# An antibody at a lysine loop

Just past the end of a helix, the target carries a lysine that the starting antibody meets with both chains, using a heavy-chain tryptophan and a light-chain aspartate. The target is a protein annotated as "Pathogenicity locus", from unclassified Methanomassiliicoccales, and the sequence may be just one domain of it.

Target: MLPTMEQDERESALKELRTIPIVGEKVAEPLYMLGIRSVKELIGRSPEDMYGELRTMKGYYVEPCILNQLKVAVSMAAKMK

Starting antibody Fv: VH: QVQLVQSGAEVKKPGASVKVSCKASGYSFRSFRLHWVRQAPGQRLEWMGDILMHTPNTGYNQKFKGRVTITRDTSASTAYMELSSLRSEDTAVYYCARMYMIEPHSWGQGTLVTVSS VL: DIVMTQSPLSLPVTPGEPASISCRSRQSLEDPDGFYYYAWYLQKPGQSPQLLIYKASDRPSGVPDRFSGSGSGTDFTLKISRVEAEDVGVYYCFQISGTIDTFGGGTKLEIK

Folding the sequences together gives this model.
């Protein structure tokens, strides 16, 4: 797979994730780092487990406040269906 | 359940490199992190690094910095760990694992790497 | 590195009796949100390690309820309420809250 195709897929995924209310770039990027590529993939995910994965990534820092933002994002994603 | 199958045992001379593969199967989501852990004979388990399979992001134990390279091929659902400039103390069983925070947890069967002159 | 010290190093147990394994870290493992990124693994003879406990006290599906984890701060304990012959192996504590992940030195559980 070409690097240009991966970059296009990244931009598309981030654009879709930002359609979730409250999810701006600061929340969309961590979601992408977790491998989440669409609103549908966020539904039913555990905010606590997602936060734990982000906090334990080497060379990657998130503030503890992102946990509450993840809780809201999961809730909002479920309601968008 | 996630199954992790590793490549076979290797015998190497000091100064050579080894590349161990780990093929993952049985998962349904993209969020997938693999860890590499080694165990020298009679020693504790030692974390080497990790990789996110769907986002090209890696973490490394500083002890191995400059000698270990972790890569992946997402189309083959396979991660790789390459260790260069091998020394006799690198003789160990090398494991890939899906560990700790997300179920299912699983470990590969292990790959024995023997470094001898 | 966060040094993880296990005790005892060797633990002979009569089948049916309880067992307790300690792990101590040099620094607190508590995250600011109150979570512990801490686990216990069992490596049976000739096998890969398997998860027994994560988040200090959570037991994954398929792990018998005779295994329990507890602790906070720097002190953590794995308990086996009634040891069975299949529990033989080396037990490792593991932490993921530092710059690198570290394992304890191991506790070898043996049947008397």
């Amino acid at each position: 797979m070409l690097p240009t195709m991966e970059q296009d897929e990244r931009e598309s995924a981030l654009k879709e994730l930002r359609t979730i209310p409250i999810v701006g770039e600061k929340v969309a990027e961590p979601l992408y780092m977790l491998g989440i590529r669409s609103v549908k993939e966020l539904i039913g995910r555990s905010p606590e487990d997602m936060y734990g994965e982000l906090r334990t990534m080497k060379g990657y820092y998130v503030e503890p406040c992102i946990l509450n933002q993840l809780k809201v994002a999961v809730s909002m994603a479920a309601k968008m269906k | 359940q996630v199954q992790l199958v590793q490549s076979g045992a290797e015998v190497k001379k000091p100064g050579a490199s080894v590349k161990v593969s780990c093929k993952a199967s049985g998962y349904s989501f993209r969020s997938f992190r693999l860890h590499w852990v080694r165990q020298a004979p009679g020693q504790r388990l030692e974390w080497m690094g990790d990789i996110l399979m769907h986002t090209p992001n890696t973490g490394y134990n500083q002890k191995f910095k400059g000698r270990v390279t972790i890569t992946r091929d997402t189309s083959a659902s396979t991660a790789y760990m390459e260790l260069s400039s091998l020394r006799s103390e690198d003789t160990a069983v090398y494991y890939c694992a899906r560990m700790y925070m997300i179920e299912p947890h699983s470990w590969g069967q292990g790959t024995l790497v023997t470094v001898s002159s | 590195d966060i040094v993880m010290t296990q005790s005892p190093l060797s633990l002979p147990v009569t089948p049916g009796e309880p067992a307790s394994i300690s792990c101590r870290s040099r620094q607190s493992l508590e995250d600011p949100d109150g979570f512990y990124y801490y686990a216990w693994y069992l490596q049976k003879p000739g096998q890969s390690p398997q998860l027994l406990i994560y988040k200090a006290s959570d037991r994954p599906s398929g792990v018998p309820d005779r295994f329990s984890g507890s602790g906070s701060g720097t002190d953590f304990t794995l308990k086996i309420s009634r040891v069975e012959a299949e529990d033989v192996g080396v037990y490792y504590c593991f932490q993921i809250s530092g710059t690198i992940d570290t394992f304890g030195g191991g506790t070898k559980l043996e049947i008397k």

All structures and outcomes here come from computational prediction, and none was measured. Numbering is sequential along each chain. Each mutant is built on and compared with the best design so far, called the working design.

## The helix around target Thr56

Q: Is light-chain Asp31Asn/Ile96Arg expected to increase affinity?

A: No; a decrease is expected. Light-chain Asp31 forms a salt bridge with target Arg55, and Ile96 packs on target Thr56. The mutant has no reliable pose, but removing a negative charge and adding a positive one plausibly suits this basic patch poorly.

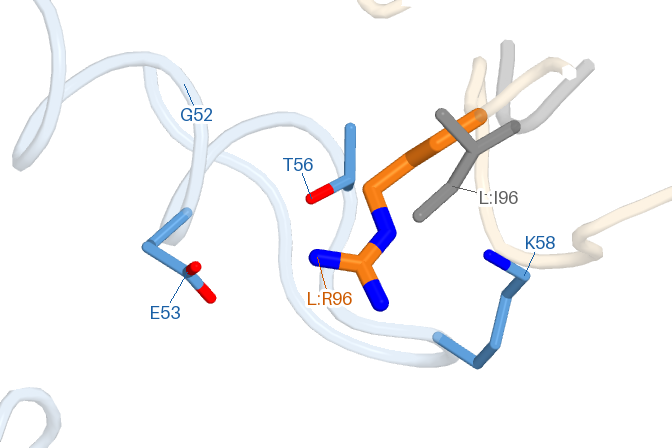
Light-chain Ile96Arg laid onto the earlier design's pose near target Thr56 and Lys58, with the old side chain gray, the new one orange and target residues blue. The close-ups each come from a single predicted structure, whose polar contacts are dashed; only those that persist from model to model count as bonds in the text.

Q: Before I order heavy-chain Arg33Ser with light-chain Asp33Val, does the pair hurt binding?

A: Yes, predicted binding suffers. Heavy-chain Arg33 pairs with target Glu53 and hydrogen-bonds to target Thr56, while light-chain Asp33 hydrogen-bonds to target Tyr51. The new side chains cannot make those bonds, but with the pose uncertain, neither edit can be singled out.

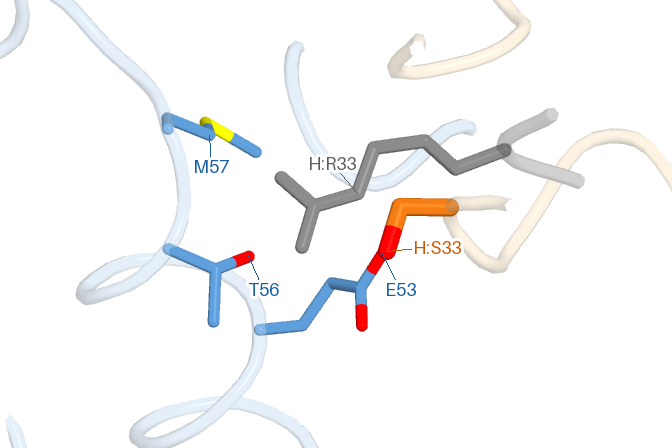
Heavy-chain Arg33Ser with target Glu53, Thr56 and Met57.

## The edge near target Met33

Q: Is heavy-chain Ser31Asn an improvement or a regression?

A: Neither; it is predicted to perform on par. In CDR-H1, serine hydrogen-bonds to the backbone of target Leu34, whereas asparagine only brushes Leu34 and Gly35. That bond seems dispensable.

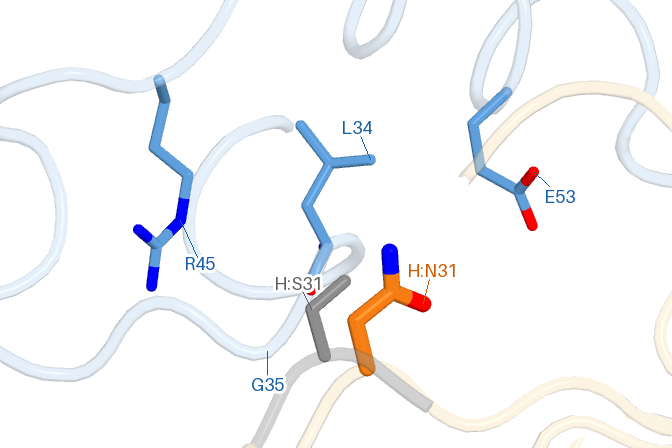
Heavy-chain Ser31Asn with target Leu34, Gly35, Arg45 and Glu53.

Q: Does heavy-chain Thr55Arg affect binding?

A: It doesn't appear to in the prediction. This CDR-H2 position keeps its packing on target Met33 and adds a salt bridge to target Glu29. The cost of pulling charges out of water may cancel the benefit.

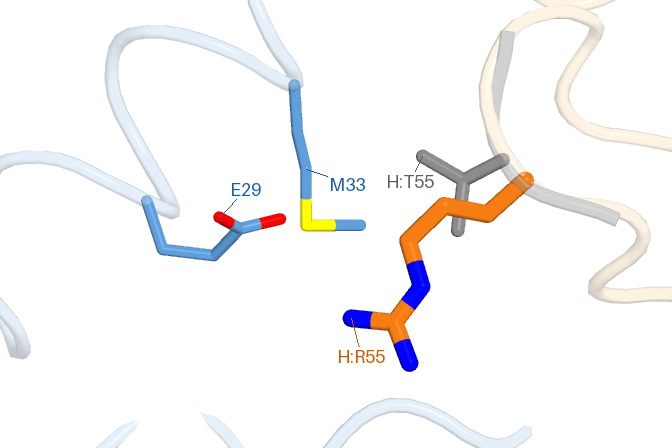
Heavy-chain Thr55Arg with target Glu29 and Met33, the old binder laid onto the new pose.

## CDR-L1 and CDR-H2

Q: Is light-chain Tyr37Phe expected to increase affinity?

A: Yes, a large increase is expected, and this becomes the working design. Tyrosine packs on target Gly52 and Thr56, and phenylalanine reaches target Arg55 as well. Dropping the hydroxyl probably lets the ring settle against the helix without burying a polar group. Elsewhere, heavy-chain Asp50 gains a salt bridge to target Lys58, though heavy-chain Arg33 loses its bonds to target Glu53 and Thr56.

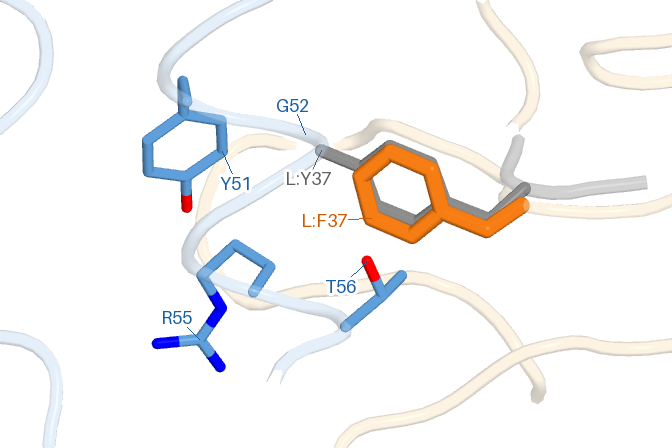
Light-chain Tyr37Phe with target Tyr51, Gly52, Arg55 and Thr56.

Q: Would ordering heavy-chain Thr55Ile with light-chain Asp33Val cost us binding?

A: No, the pair is predicted to help, and both edits are carried forward. Isoleucine packs on target Tyr32 and Met33, as threonine does. Valine gives up the hydrogen bond to target Tyr51 but packs on Tyr51, Pro64 and Leu67. Heavy-chain Arg33 also regains its bond to target Thr56. Both edits put nonpolar side chains on nonpolar patches, so either could be responsible.

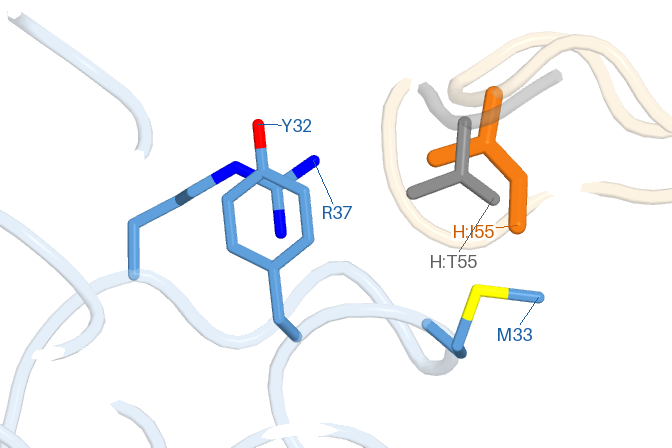
Heavy-chain Thr55Ile with target Tyr32, Met33 and Arg37.

## The light chain from target Arg55 to Pro64

Q: Is light-chain Asp31Ile/Ser97Tyr an improvement or a regression?

A: A large predicted regression. Light-chain Asp31 bonds to target Tyr51 and Arg55, and the backbone of light-chain Ser97 bonds to target Lys58. The mutant cannot be placed with confidence. Both mutants lacking Asp31 fare badly, suggesting that its charge matters, though each carries a second edit.

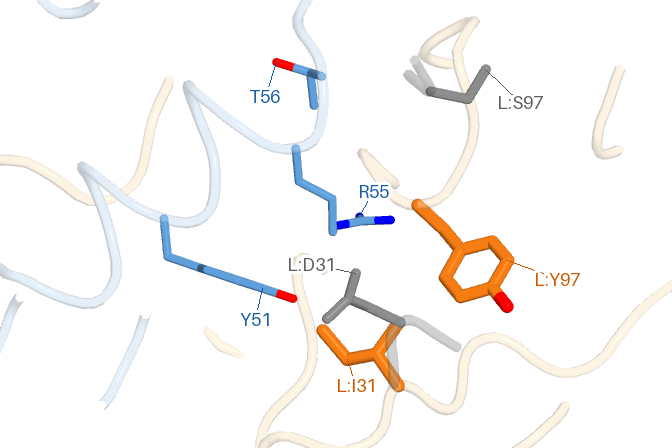
Light-chain Asp31Ile/Ser97Tyr with target Tyr51, Arg55 and Thr56.

Q: Tell me whether light-chain Gly98Asn affects binding.

A: Apparently not, according to the prediction. In CDR-L3, asparagine keeps glycine's backbone bond to target Gly59, packs on target Thr56 and hydrogen-bonds to the backbone of target Tyr60. The extra contacts bring no clear gain.

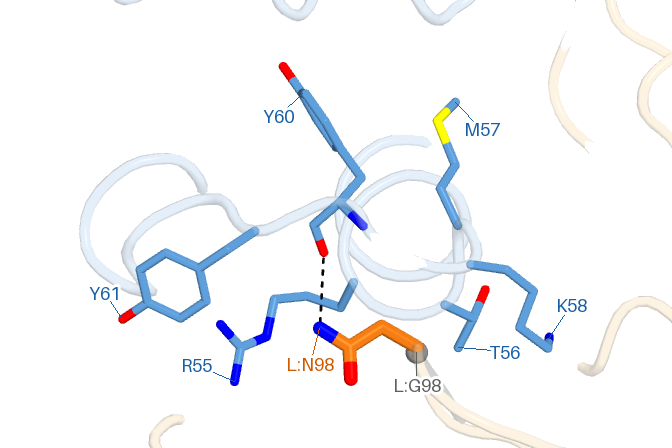
Light-chain Gly98Asn with target Arg55 through Lys58, Tyr60 and Tyr61.

Q: Is light-chain Pro32Met/Ser97Ile expected to raise affinity?

A: No; no change is expected. Methionine packs on target Pro64 as proline does. Isoleucine trades the backbone bond to target Lys58 for packing on target Arg55, and light-chain Gly98 loses its bond to target Gly59. Gains and losses may balance.

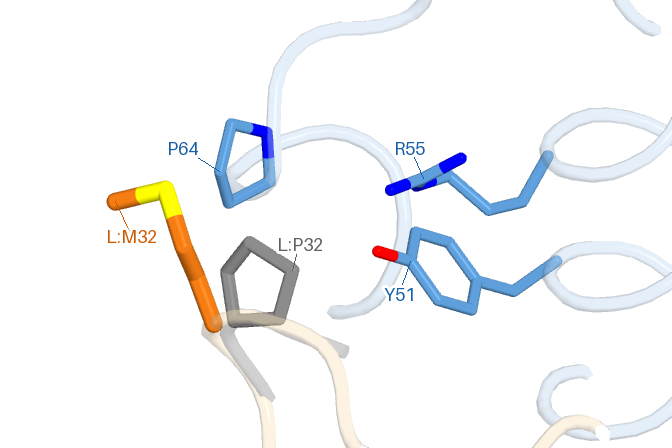
Light-chain Pro32Met with target Tyr51, Arg55 and Pro64.

Q: Before light-chain Ser97Asp goes on the order sheet, does it hurt binding?

A: Yes, predicted binding suffers. The backbone bond to target Lys58 disappears, and aspartate only grazes target Thr56 and Lys58. Isoleucine loses that bond too without a net penalty, so the trouble may be a charge that finds no partner.

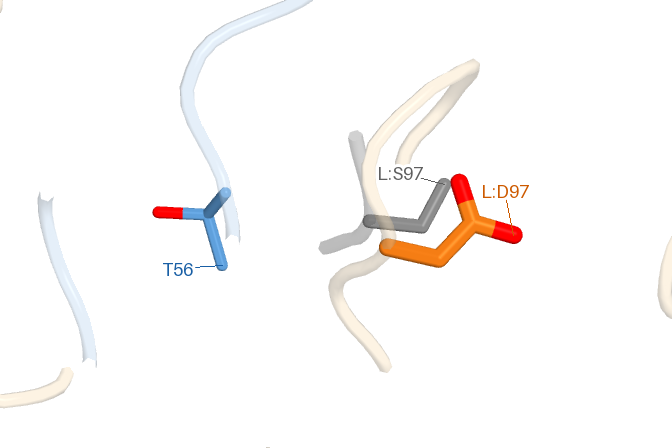
Light-chain Ser97Asp with target Thr56.

## The two target loops

Q: Is heavy-chain Arg30Ile/Gly59Ile a step forward or back?

A: A large step back in predicted binding. Heavy-chain Arg30 forms a salt bridge with target Glu41 and hydrogen-bonds to the backbone of target Gly35; isoleucine makes no lasting contact. Heavy-chain Ile59 packs on target Lys58, which glycine hardly reaches, but heavy-chain Asp50 and Asn57 lose contacts with that lysine. A lost anchor, crowding, or both could explain the drop.

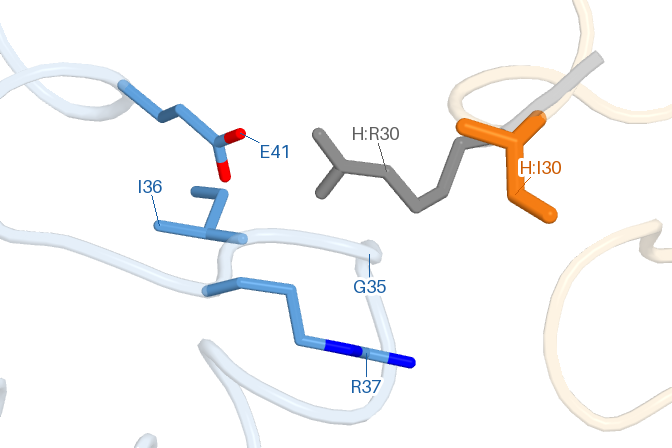
Heavy-chain Arg30Ile with target Gly35, Ile36, Arg37 and Glu41.

Q: Does heavy-chain Ile55Ser with light-chain Gly98Tyr affect binding?

A: It seems to: predicted binding weakens. Serine keeps target Met33 but loses target Tyr32, and heavy-chain His54 loses its bond to that methionine's backbone. Tyrosine retains the backbone bond to target Gly59 and adds packing on target Thr56. Serine may be too small, though the bulky tyrosine could contribute.

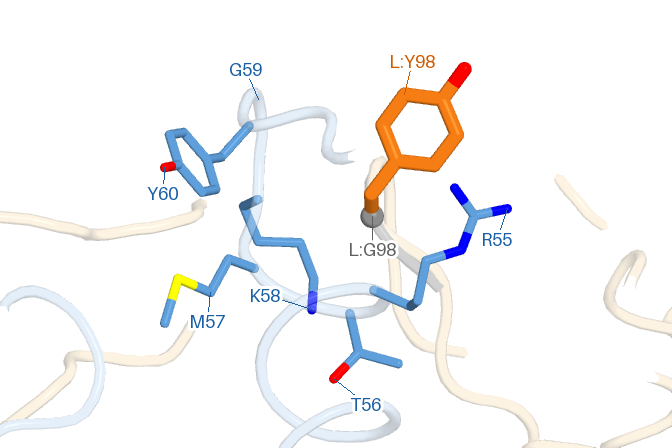
Light-chain Gly98Tyr with target Arg55 through Tyr60.

## CDR-H3 and its neighbors

Q: Is heavy-chain Tyr100Asn expected to increase affinity?

A: No; it is expected to stay about level. Tyrosine hydrogen-bonds to target Thr56 and the backbone of target Gly52 and Glu53. Asparagine bonds only to Glu53 and still packs on it, which appears to be enough.

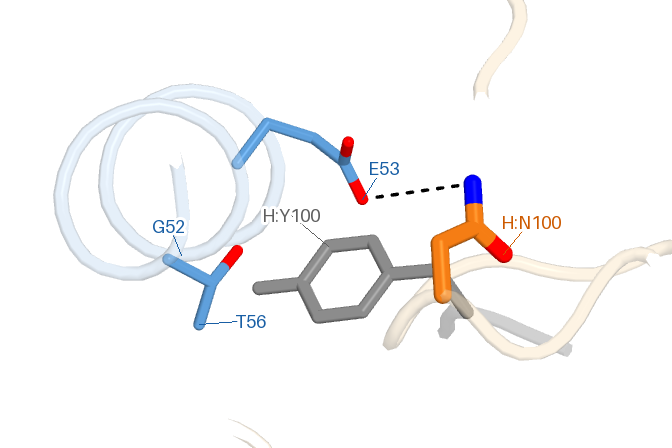
Heavy-chain Tyr100Asn with target Gly52, Glu53 and Thr56.

Q: If I order heavy-chain Met101Pro with light-chain Gly98Asn, does binding suffer?

A: No, it is predicted to improve, and both edits join the working design. Methionine has no consistent contact by this stage, whereas proline packs on target Thr56 and may stiffen CDR-H3. Asparagine again bonds to the backbone of target Gly59 and Tyr60. Since Gly98Asn alone is neutral, the gain probably needs the proline, by itself or in combination.

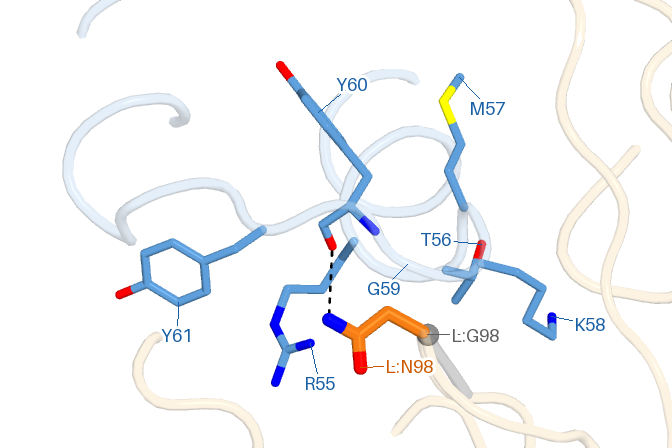
Light-chain Gly98Asn with target Arg55 through Tyr61.

## Across target Tyr51 and Thr56

Q: Is heavy-chain Arg33Ala with light-chain Val33Asp an improvement or a regression?

A: A predicted regression. Alanine loses arginine's hydrogen bonds to target Thr56 and the backbone of target Glu53. Aspartate restores the bond to target Tyr51 but gives up target Pro64 and Leu67. Both mutants lacking heavy-chain Arg33 fall behind, whether light-chain position 33 holds valine or aspartate, which hints that the arginine matters.

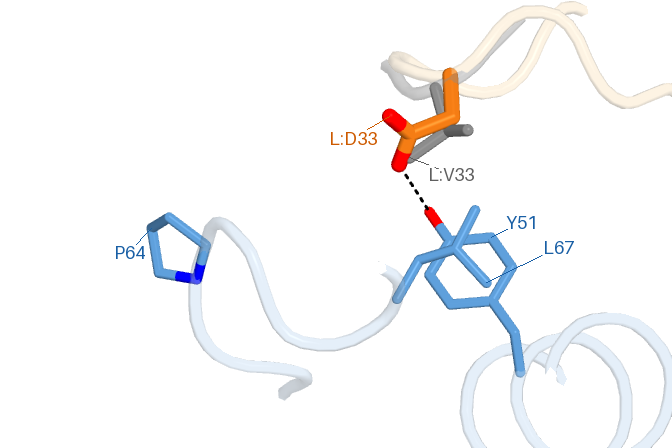
Light-chain Val33Asp with target Tyr51, Pro64 and Leu67.

Q: Tell me whether light-chain Pro32Thr/Asn98Ser changes binding.

A: It doesn't appear to in the prediction. Threonine has only a faint contact with target Pro64, where proline packs. Serine loses the bond to target Tyr60 but keeps the backbone bond to target Gly59. Both positions seem fairly tolerant.

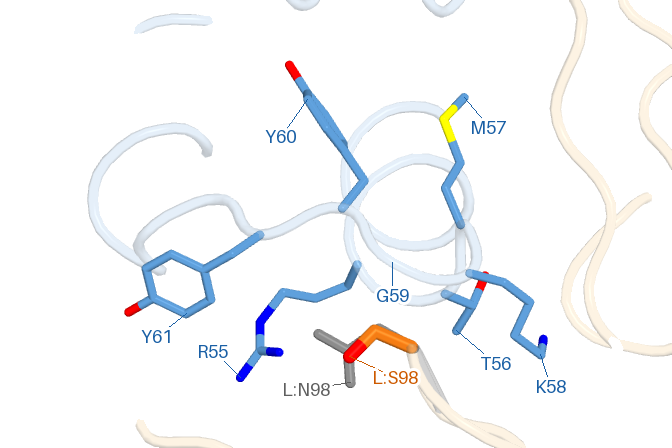
Light-chain Asn98Ser with target Arg55 through Tyr61.

Q: Is heavy-chain Ser31Leu with light-chain Phe37Leu expected to increase affinity?

A: No; a decrease is expected. Heavy-chain Ser31 now hydrogen-bonds to target Glu53, and leucine makes no stable contact in its place. Light-chain Leu37 keeps target Arg55 and Thr56 but loses Tyr51 and Gly52. A flat ring probably covers this helix better, though the edits are not separated.

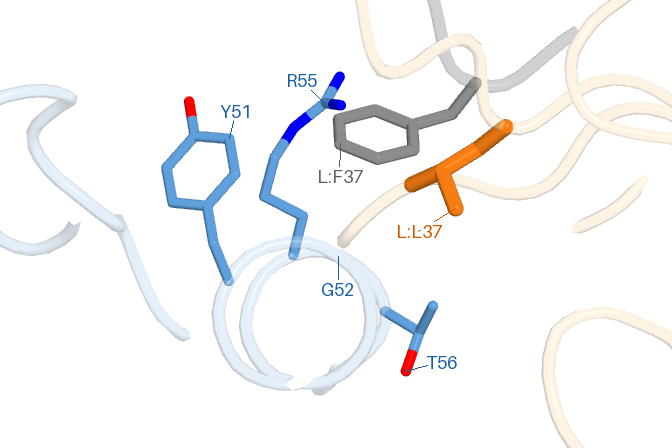
Light-chain Phe37Leu with target Tyr51, Gly52, Arg55 and Thr56.

## What this target wants

The best design carries heavy-chain Thr55Ile/Met101Pro and light-chain Asp33Val/Tyr37Phe/Gly98Asn. Its predicted binding is far better than that of the starting design, and its modelled interface is moderately confident.

Final design: VH: QVQLVQSGAEVKKPGASVKVSCKASGYSFRSFRLHWVRQAPGQRLEWMGDILMHIPNTGYNQKFKGRVTITRDTSASTAYMELSSLRSEDTAVYYCARMYPIEPHSWGQGTLVTVSS VL: DIVMTQSPLSLPVTPGEPASISCRSRQSLEDPVGFYFYAWYLQKPGQSPQLLIYKASDRPSGVPDRFSGSGSGTDFTLKISRVEAEDVGVYYCFQISNTIDTFGGGTKLEIK

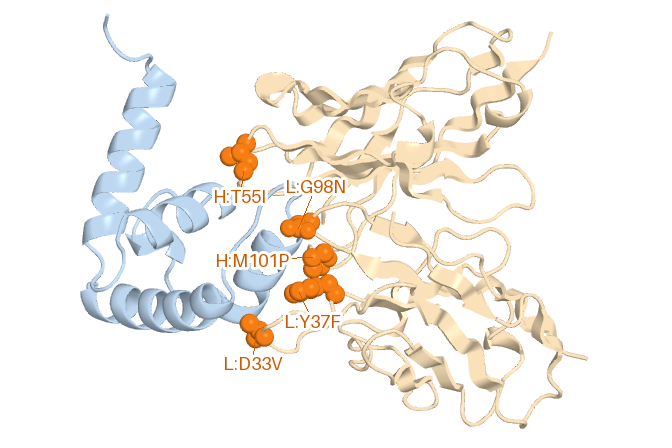
The final complex, with the target pale blue, the binder pale orange and side chains that differ from the start as orange spheres.

The predictions favor nonpolar cover on the helix from target Tyr51 to Thr56. The clearest case is phenylalanine at light-chain position 37. Support for heavy-chain Pro101 on that helix, light-chain Val33 against target Tyr51, Pro64 and Leu67, and heavy-chain Ile55 on target Met33 comes from paired edits.

They also favor keeping the charged partners around that core: light-chain Asp31 for target Arg55, heavy-chain Arg30 for target Glu41, and heavy-chain Arg33 for target Glu53 and Thr56. Here too the evidence comes from double mutants. Target Lys58 is held by heavy-chain Trp47 and Asp50 and light-chain Asp101, none of which was edited.

Light-chain positions 32 and 98 and heavy-chain position 100 accept some variation, and an extra salt bridge to target Glu29 brings no predicted gain. The predictions argue against a hydroxyl on the ring at light-chain position 37 and an unpaired aspartate at light-chain 97. More tentatively, they disfavor a positive charge at light-chain 96 and added bulk at heavy-chain 59, beside the target's lysine.